The starting design is a 63-residue minibinder that lays its second strand and its helix against a DUF35 domain-containing protein from Actinomycetes. All structures and effects on binding described here come from prediction, not from laboratory tests.

Target sequence: MPVGSQIPIAEGLFTWPASDPALIGAQCRNCEAVAFPSRETCPRCGAISMHRNELPREGNLWTWTSQGFRPKEPFCGDLLGTGAQPWFVGLVELGGRIRIESILHNVAEQELAIGMPLKLTVIPFRTSDSGDTVITFAFEPAPHITTSDSTEAAHV

Starting binder: GYKEVRLRLEMKDNDDDEEWYESFEMKGPPDASDEDLEEMKELMLRIARRYDENITATITIIR

The predicted pose of the binder on its target:
């Protein structure tokens, strides 16, 4: 990922700049609840007991949607795709403790399978008015580099 | 492979003339609990509202 002129969509969502970014979450010392984004107050028990930690970079697909939108006027996010390509959103389960809503990147519909391994990536989202590239996180297939060359990807 | 549970969201303007209509499906684990299904519905609604904040949506579970 190029450095310089790249800015995260929001502060504190993932480590940046970094050669190996990770999502920044938190876990409650009182009830062990995990939250993302990071916060100080536990959303489950209310204690001010959350401590920040990096979430696992790999996880498994828990849900996904099979259809893209047709926003009326430009969802000016030309950087997510070049027009009519559907894009996918789903929940990615990390460490068996938390499900993260995420764009599913670099994946074809026929590759998507509940339980498939995914890994964190950082992608361009839009260009700001000042010409900076706004970046966000996404999850994409892991560990296979070649999309759908194998009919048995769902067996791993 | 696994079987999947499917949820279908249909959304439209609340006008009878149906000036527009969109739908999409979400796939999830076949043994999703009632709590899991509610989490899936919440995600579908968040996605739909990014398209249009003023919609009527109906979610159907399809097996």
């Amino acid at each position: 990922m190029p450095v310089g002129s790249q800015i995260p969509i929001a502060e504190g969502l993932f480590t940046w700049p970094a050669s190996d970014p990770a999502l920044i979450g938190a876990q409650c010392r009182n009830c062990e609840a995990v939250a993302f984004p990071s916060r100080e107050t536990c959303p489950r028990c209310g204690a001010i007991s959350m401590h920040r930690n990096e979430l696992p970079r790999e996880g498994n697909l828990w849900t996904w949607t099979s259809q893209g939108f047709r926003p009326k006027e430009p969802f000016c996010g030309d950087l997510l795709g070049t027009g009519a390509q559907p894009w996918f959103v789903g929940l990615v389960e990390l460490g068996g403790r938390i499900r993260i809503e995420s764009i599913l990147h670099n994946v074809a519909e026929q590759e998507l399978a509940i339980g498939m391994p995914l890994k964190l990536t950082v992608i361009p989202f839009r260009t700001s008015d000042s010409g900076d590239t706004v970046i966000t996180f996404a999850f994409e297939p892991a560990p296979h580099i070649t999309t759908s060359d194998s009919t048995e990807a769902a067996h791993v | 492979g696994y079987k999947e549970v499917r949820l279908r969201l249909e959304m439209k303007d609340n006008d009878d003339d149906e000036e527009w209509y969109e739908s999409f499906e979400m796939k999830g684990p076949p043994d999703a609990s009632d709590e899991d299904l509610e989490e899936m519905k919440e995600l579908m609604l968040r996605i739909a509202r990014r398209y249009d904040e003023n919609i009527t949506a109906t979610i159907t579970i399809i097996r």

Below, residues numbered 62 or higher belong to the target, and lower numbers to the binder.

The binder's second strand runs along a target strand, with a backbone hydrogen bond between Lys27 and Trp64. Phe24 rests on Thr65 and Phe69, and Met26 on Thr63 and Thr65. From the loops, Pro29 touches Trp62 and Glu4 touches Ile114.

The helix puts Met40 against Trp62 and Thr63, Leu43 against Leu91, and Ile47 against Val89. Asp36 and Glu39 form salt bridges with Arg99, as Arg46 and Arg50 do with Glu101. Tyr51 lies against the target loop from Phe69 to Pro71. This design is the first lead.

## Variant 1

The Pro29Ala+Glu39Arg variant is predicted to bind much less strongly than the start. Alanine gives up the loop proline's contact with Trp62. In the helix, Glu39 loses both Leu91 and its salt bridge, leaving an arginine that only grazes the like-charged Arg99. Either edit could be responsible, or the combination.

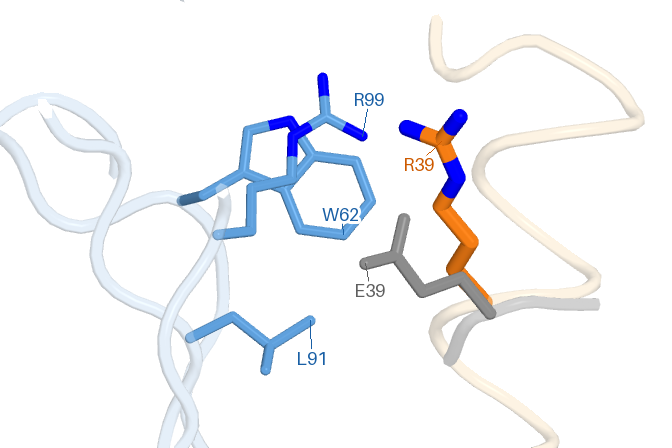
Glu39Arg near Trp62, Leu91 and Arg99, with the old side chain gray, the new one orange and target residues blue. Each close-up shows one of several predicted models, with close polar atoms joined by dashes; some don't hold up in repeat predictions, and the text doesn't count them.

## Variant 2

Ser23Asp+Ala48Val: a far worse binder, by prediction. Neither the strand position nor the helix position touches the target steadily, before or after. Yet the pose shifts, with Glu18 and Trp20 reaching Lys72 and Met26 leaving Thr63. The effect seems indirect, perhaps through the binder's own packing.

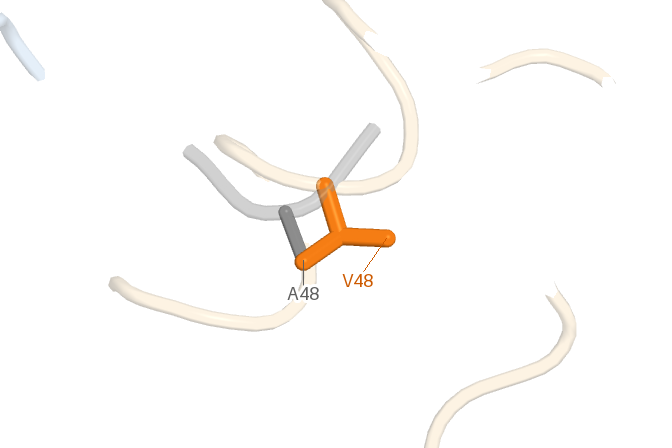
Ala48Val, with the old binder laid onto the new pose and no target residue close enough to draw.

## Variant 3

Gly28Pro+Glu39Leu is predicted to be strongly detrimental to binding. Leu39 keeps neither of the glutamate's partners, Leu91 and Arg99. Position 28 only skims the target either way, but neighboring Lys27 loses its backbone bond and packing with Trp64, bonding to Thr63 instead. A rigid proline in place of glycine may distort the end of the strand.

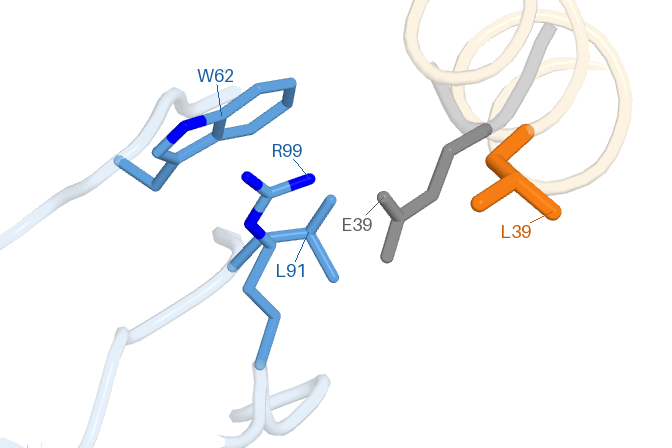
Glu39Leu near the target's Trp62, Leu91 and Arg99.

## Variant 4

The Pro29Phe+Tyr51Phe variant is expected to bind much more weakly. Phe29 keeps Trp62 and adds Ile114, so that loop is not short of contact. At the far end of the helix, Phe51 retains Phe69 but lets go of Arg70 and Pro71. The tyrosine hydroxyl may help seat the ring, though the two edits cannot be separated.

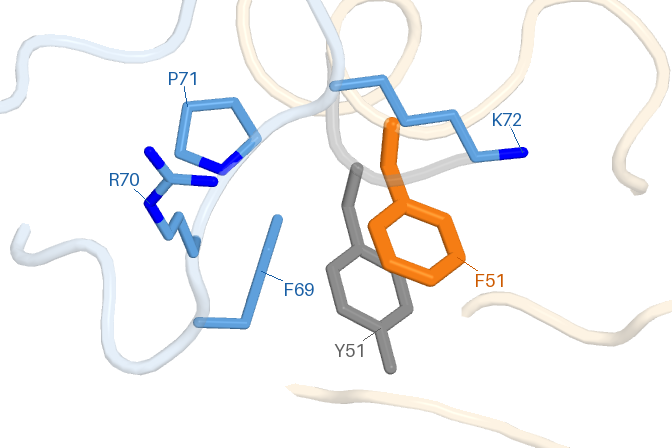
Tyr51Phe beside the target loop from Phe69 to Lys72.

## Variant 5

Glu39Phe+Arg50Lys: a much poorer binder in the model. The complex can no longer be placed with confidence, so there are no new contacts to read. Both helix residues formed salt bridges, to Arg99 and Glu101 respectively. Phenylalanine cannot make one, and lysine keeps the charge but lacks arginine's reach and broad hydrogen-bonding head.

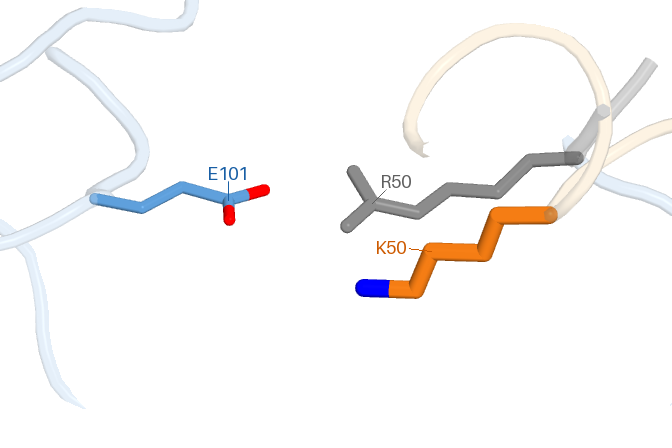
Arg50Lys with the target's Glu101.

## Variant 6

Applied to this binder, Glu25Thr+Met26Tyr is predicted to be very damaging, and it too yields no reliable arrangement. Glu25 only brushed the target strand, whereas Met26 lay directly on Thr63 and Thr65. A bulky, rigid ring may not fit where the flexible methionine did.

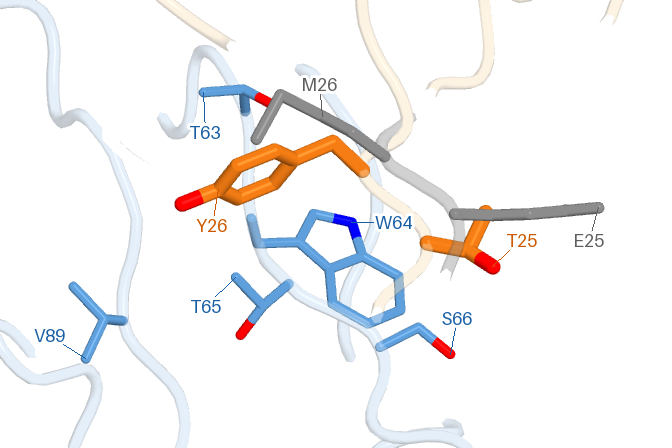
Met26Tyr and Glu25Thr near the target's Thr63 to Ser66 and Val89.

## Variant 7

The Asp36Met+Tyr51Glu variant is expected to bind far less strongly. Met36 still touches Trp62 but cannot pair with Arg99, while Glu51 keeps only Phe69 of the tyrosine's partners. Between them, Glu39 leaves Leu91 and Met40 leaves Trp62. Losing a charge pair at one end and a ring at the other plausibly loosens the whole helix.

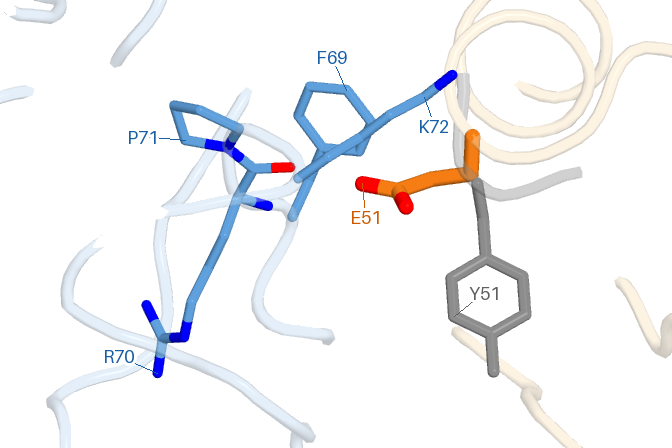
Tyr51Glu beside the target's Phe69, Arg70, Pro71 and Lys72.

## Variant 8

Phe24Gln+Met26Tyr: a far weaker predicted binder, with no trustworthy model of the complex. Polar glutamine replaces the ring that covered Thr65 and Phe69. Met26Tyr has now accompanied the same result with two different partners, which casts suspicion on bulk at position 26 without isolating it.

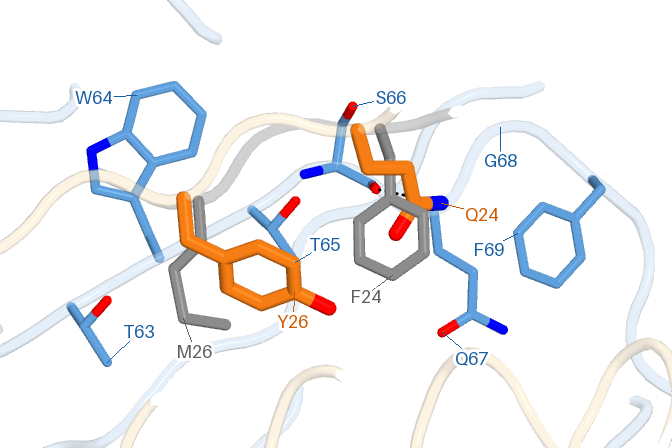
Phe24Gln and Met26Tyr along the target segment from Thr63 to Phe69.

## Variant 9

Met26Leu+Lys27Val is predicted to be beneficial for binding. Leu26 covers Thr63 and Thr65 as methionine did. Val27 preserves the backbone bond and packing with Trp64 and also reaches Ile114, which Glu4 releases. Valine favors strand conformations and suits these nonpolar neighbors, a reasonable explanation, although leucine may contribute too. This becomes the current lead, and both edits carry forward.

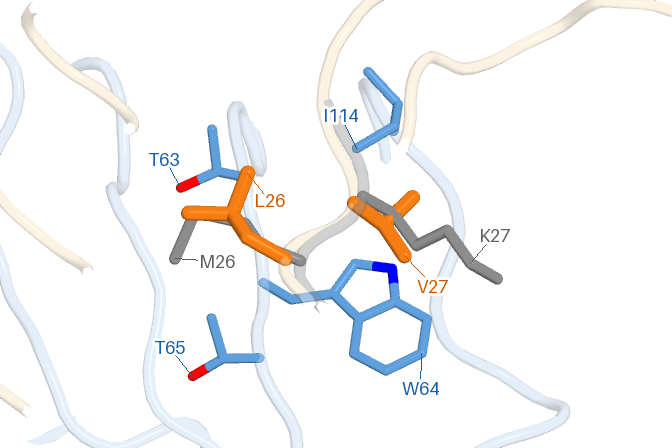
Lys27Val and Met26Leu against the target's Thr63, Trp64, Thr65 and Ile114.

## Variant 10

The Glu22Leu+Asp36Ile variant is predicted to bind much less strongly than the current lead. On the strand, Leu22 touches Phe69 just as the glutamate does. Ile36 keeps Trp62 but forfeits the salt bridge to Arg99. Met40 comes off Trp62 and Thr63, and Tyr51 loses a hydrogen bond it makes to Gln67 in the lead. As with Asp36Met, a hydrophobic side chain seems a poor substitute for this acid.

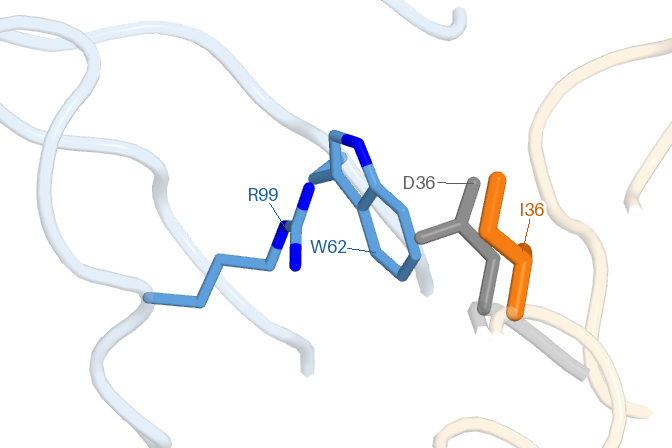
Asp36Ile near the target's Trp62 and Arg99.

## Variant 11

Arg46Ile+Arg50Tyr: a worse binder, as modelled. In the current lead both helix arginines pair with Glu101, and Arg50 also lies on Phe75 and makes a backbone bond with Lys72. Ile46 hardly reaches Glu101, and Tyr50 keeps only Phe75. Aromatic packing apparently does not make up for the lost polar contacts.

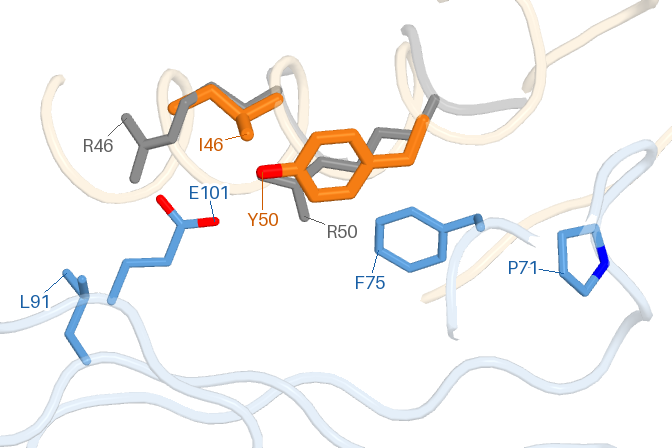
Arg50Tyr and Arg46Ile near the target's Pro71, Phe75, Leu91 and Glu101.

## Variant 12

Applied to the current lead, Phe24Leu+Arg50Gln is predicted to be detrimental. The smaller Leu24 exchanges Thr65 for Gln67, while Gln50 has no lasting contact at all, giving up Lys72, Phe75 and Glu101. Glutamine is shorter than arginine and uncharged, which makes it the likelier cause.

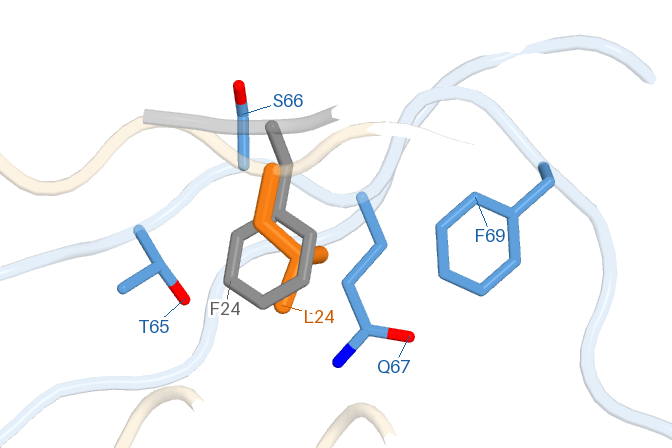
Phe24Leu near the target's Thr65, Ser66, Gln67 and Phe69.

## Variant 13

The Leu26Ala+Ile47Ser variant is expected to bind about as strongly as the current lead, which stays in place. Ala26 only skims the target strand, and Ser47 trades packing on Val89 for a hydrogen bond to Gln67. Tyr51 loses its own bond to Gln67 and its contact with Pro71, while Val27 gains a backbone bond to Thr63 and Pro29 reaches Ile114. These gains may offset the losses, and neither large side chain appears indispensable.

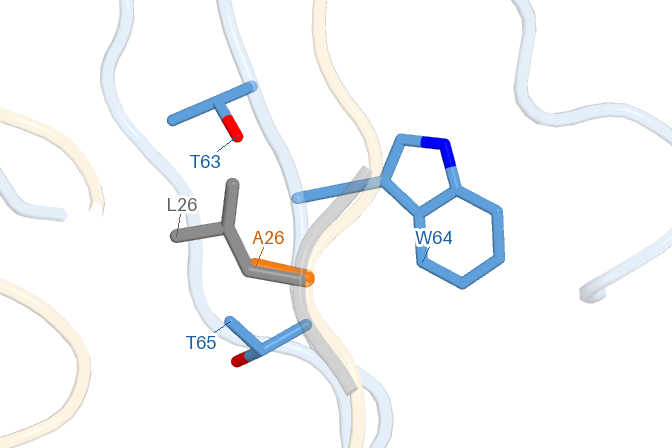
Leu26Ala opposite the target's Thr63, Trp64 and Thr65.

## Variant 14

Glu25Lys+Met40Ser: a much worse binder in the prediction, with no convincing docked structure. Glu25 makes only glancing contact from the strand, but Met40 extends from the helix onto Trp62 and Thr63. A small polar serine would probably leave that surface uncovered, though the charge reversal at position 25 could matter too.

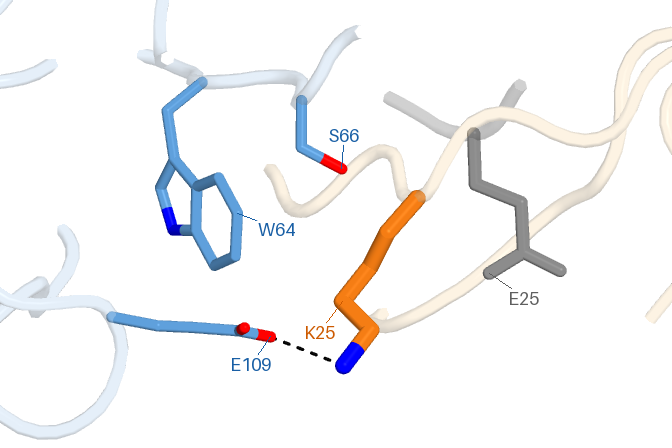
Glu25Lys near the target's Trp64, Ser66 and Glu109.

## Variant 15

Val27Pro+Arg50Tyr is predicted to harm binding severely. Pro27 still touches Trp64 and Ile114, but its backbone bond is now to Thr63 rather than Trp64. Proline has no amide hydrogen, so it is poorly suited to strand pairing. Tyr50 offers Glu101 a hydrogen bond in place of a salt bridge and loses Lys72 and Phe75. Both changes plausibly count.

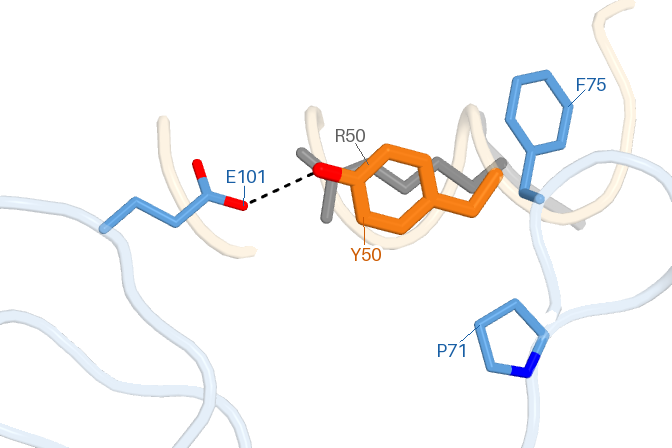
Arg50Tyr near the target's Pro71, Phe75 and Glu101.

## Variant 16

The Glu22Lys+Glu53Asp variant is predicted to bind more strongly. Lys22 rests on Phe69 as the glutamate did. In the loop after the helix, Glu53 had no steady partner, whereas the shorter Asp53 forms a salt bridge with Lys72. Phe24 and Ile47 also settle against Gln67. The new charge pair is the most visible explanation, though it is not tested alone. Both edits carry forward into the new current lead.

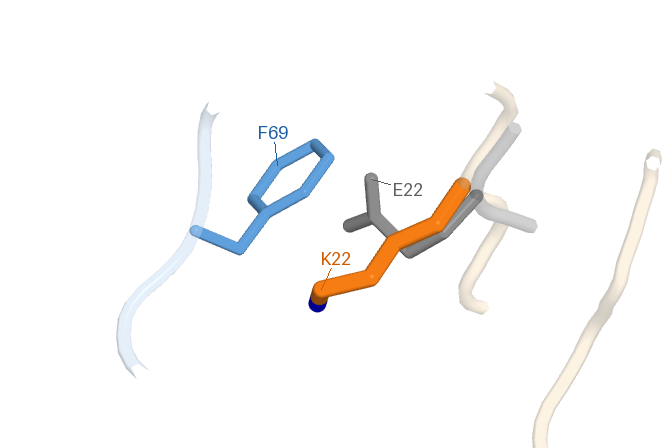
Glu22Lys beside the target's Phe69.

## Variant 17

Leu43Ala+Tyr51Phe: a weaker binder, as computed. In mid-helix, Ala43 keeps Leu91 but no longer reaches Gly90 or Glu101. Phe51 preserves the tyrosine's packing but, lacking the hydroxyl, loses its hydrogen bonds to Gln67 and the Phe69 backbone. Glu25 also loses a backbone bond to Thr65. Both the missing bulk and the missing hydroxyl could contribute.

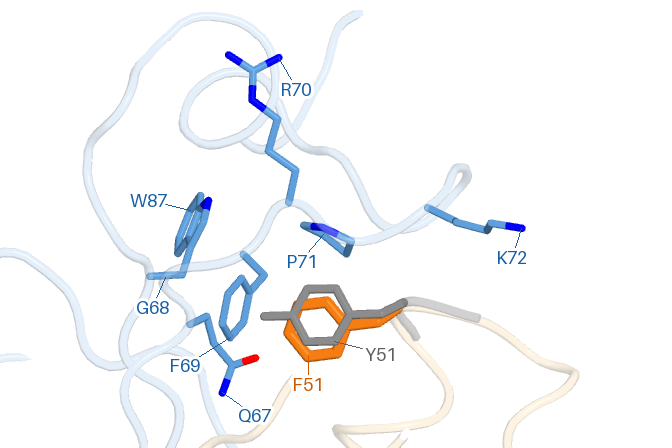
Tyr51Phe among the target's Gln67 to Lys72 and Trp87.

## Variant 18

Applied to the current lead, Pro29Asp+Glu39Arg is predicted to be roughly neutral, and the lead is unchanged. Asp29 leaves Trp62 and just brushes Ile114. Arg39 gives up Leu91 and the Arg99 salt bridge but lies on Trp62, perhaps replacing the proline's contact. Glu39Arg was part of a large predicted loss in variant 1, so its effect seems to depend on the partner edit or the background.

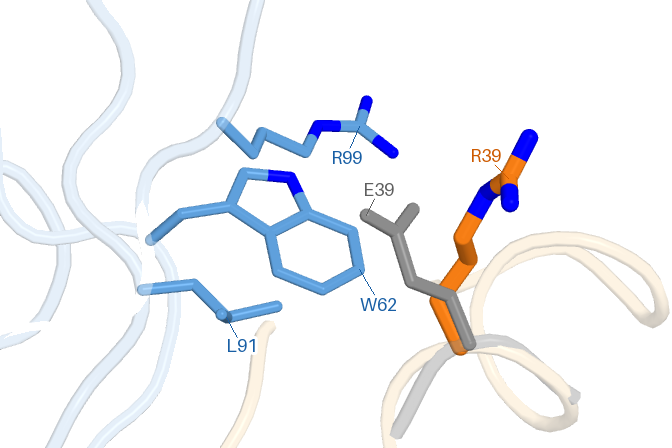
Glu39Arg with the target's Trp62, Leu91 and Arg99.

## The final design

The best design is variant 16, carrying Glu22Lys+Met26Leu+Lys27Val+Glu53Asp. It is predicted to bind far better than the start, and its interface is modelled with confidence.

Final binder: GYKEVRLRLEMKDNDDDEEWYKSFELVGPPDASDEDLEEMKELMLRIARRYDDNITATITIIR

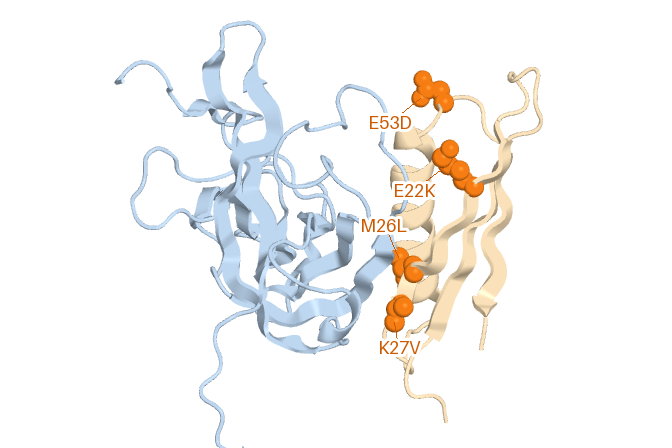
The whole final complex, with the target pale blue, the binder pale orange and the side chains that differ from the start as orange spheres.

## What this target wants

Because the edits came in pairs, these preferences are inferences. Along the strand, the predictions favor an intact backbone bond to Trp64, with a branched nonpolar residue such as valine at 27 reaching Ile114. Position 26 takes leucine and tolerates alanine. Phenylalanine at 24 remains the safest choice, and lysine at 22 is compatible with Phe69.

On the helix, the predictions favor nonpolar bulk at 40 and 43, over Trp62 and Leu91, flanked by complementary charges: aspartate at 36 for Arg99, and arginines at 46 and 50 for Glu101. Tyrosine at 51 supplies both a ring and hydrogen bonds to the loop around Phe69, and aspartate at 53 meets Lys72. Positions 29, 39 and 47 can vary in some combinations.

The models argue against proline at 27 or 28, tyrosine at 26, and hydrophobic replacements for the acids at 36 and 39. Every variant that replaced Arg50 or Tyr51 was predicted to bind worse, even with lysine or phenylalanine as the close substitute. Positions without steady target contact also deserve care, since editing 23 and 48 together moved the modelled pose.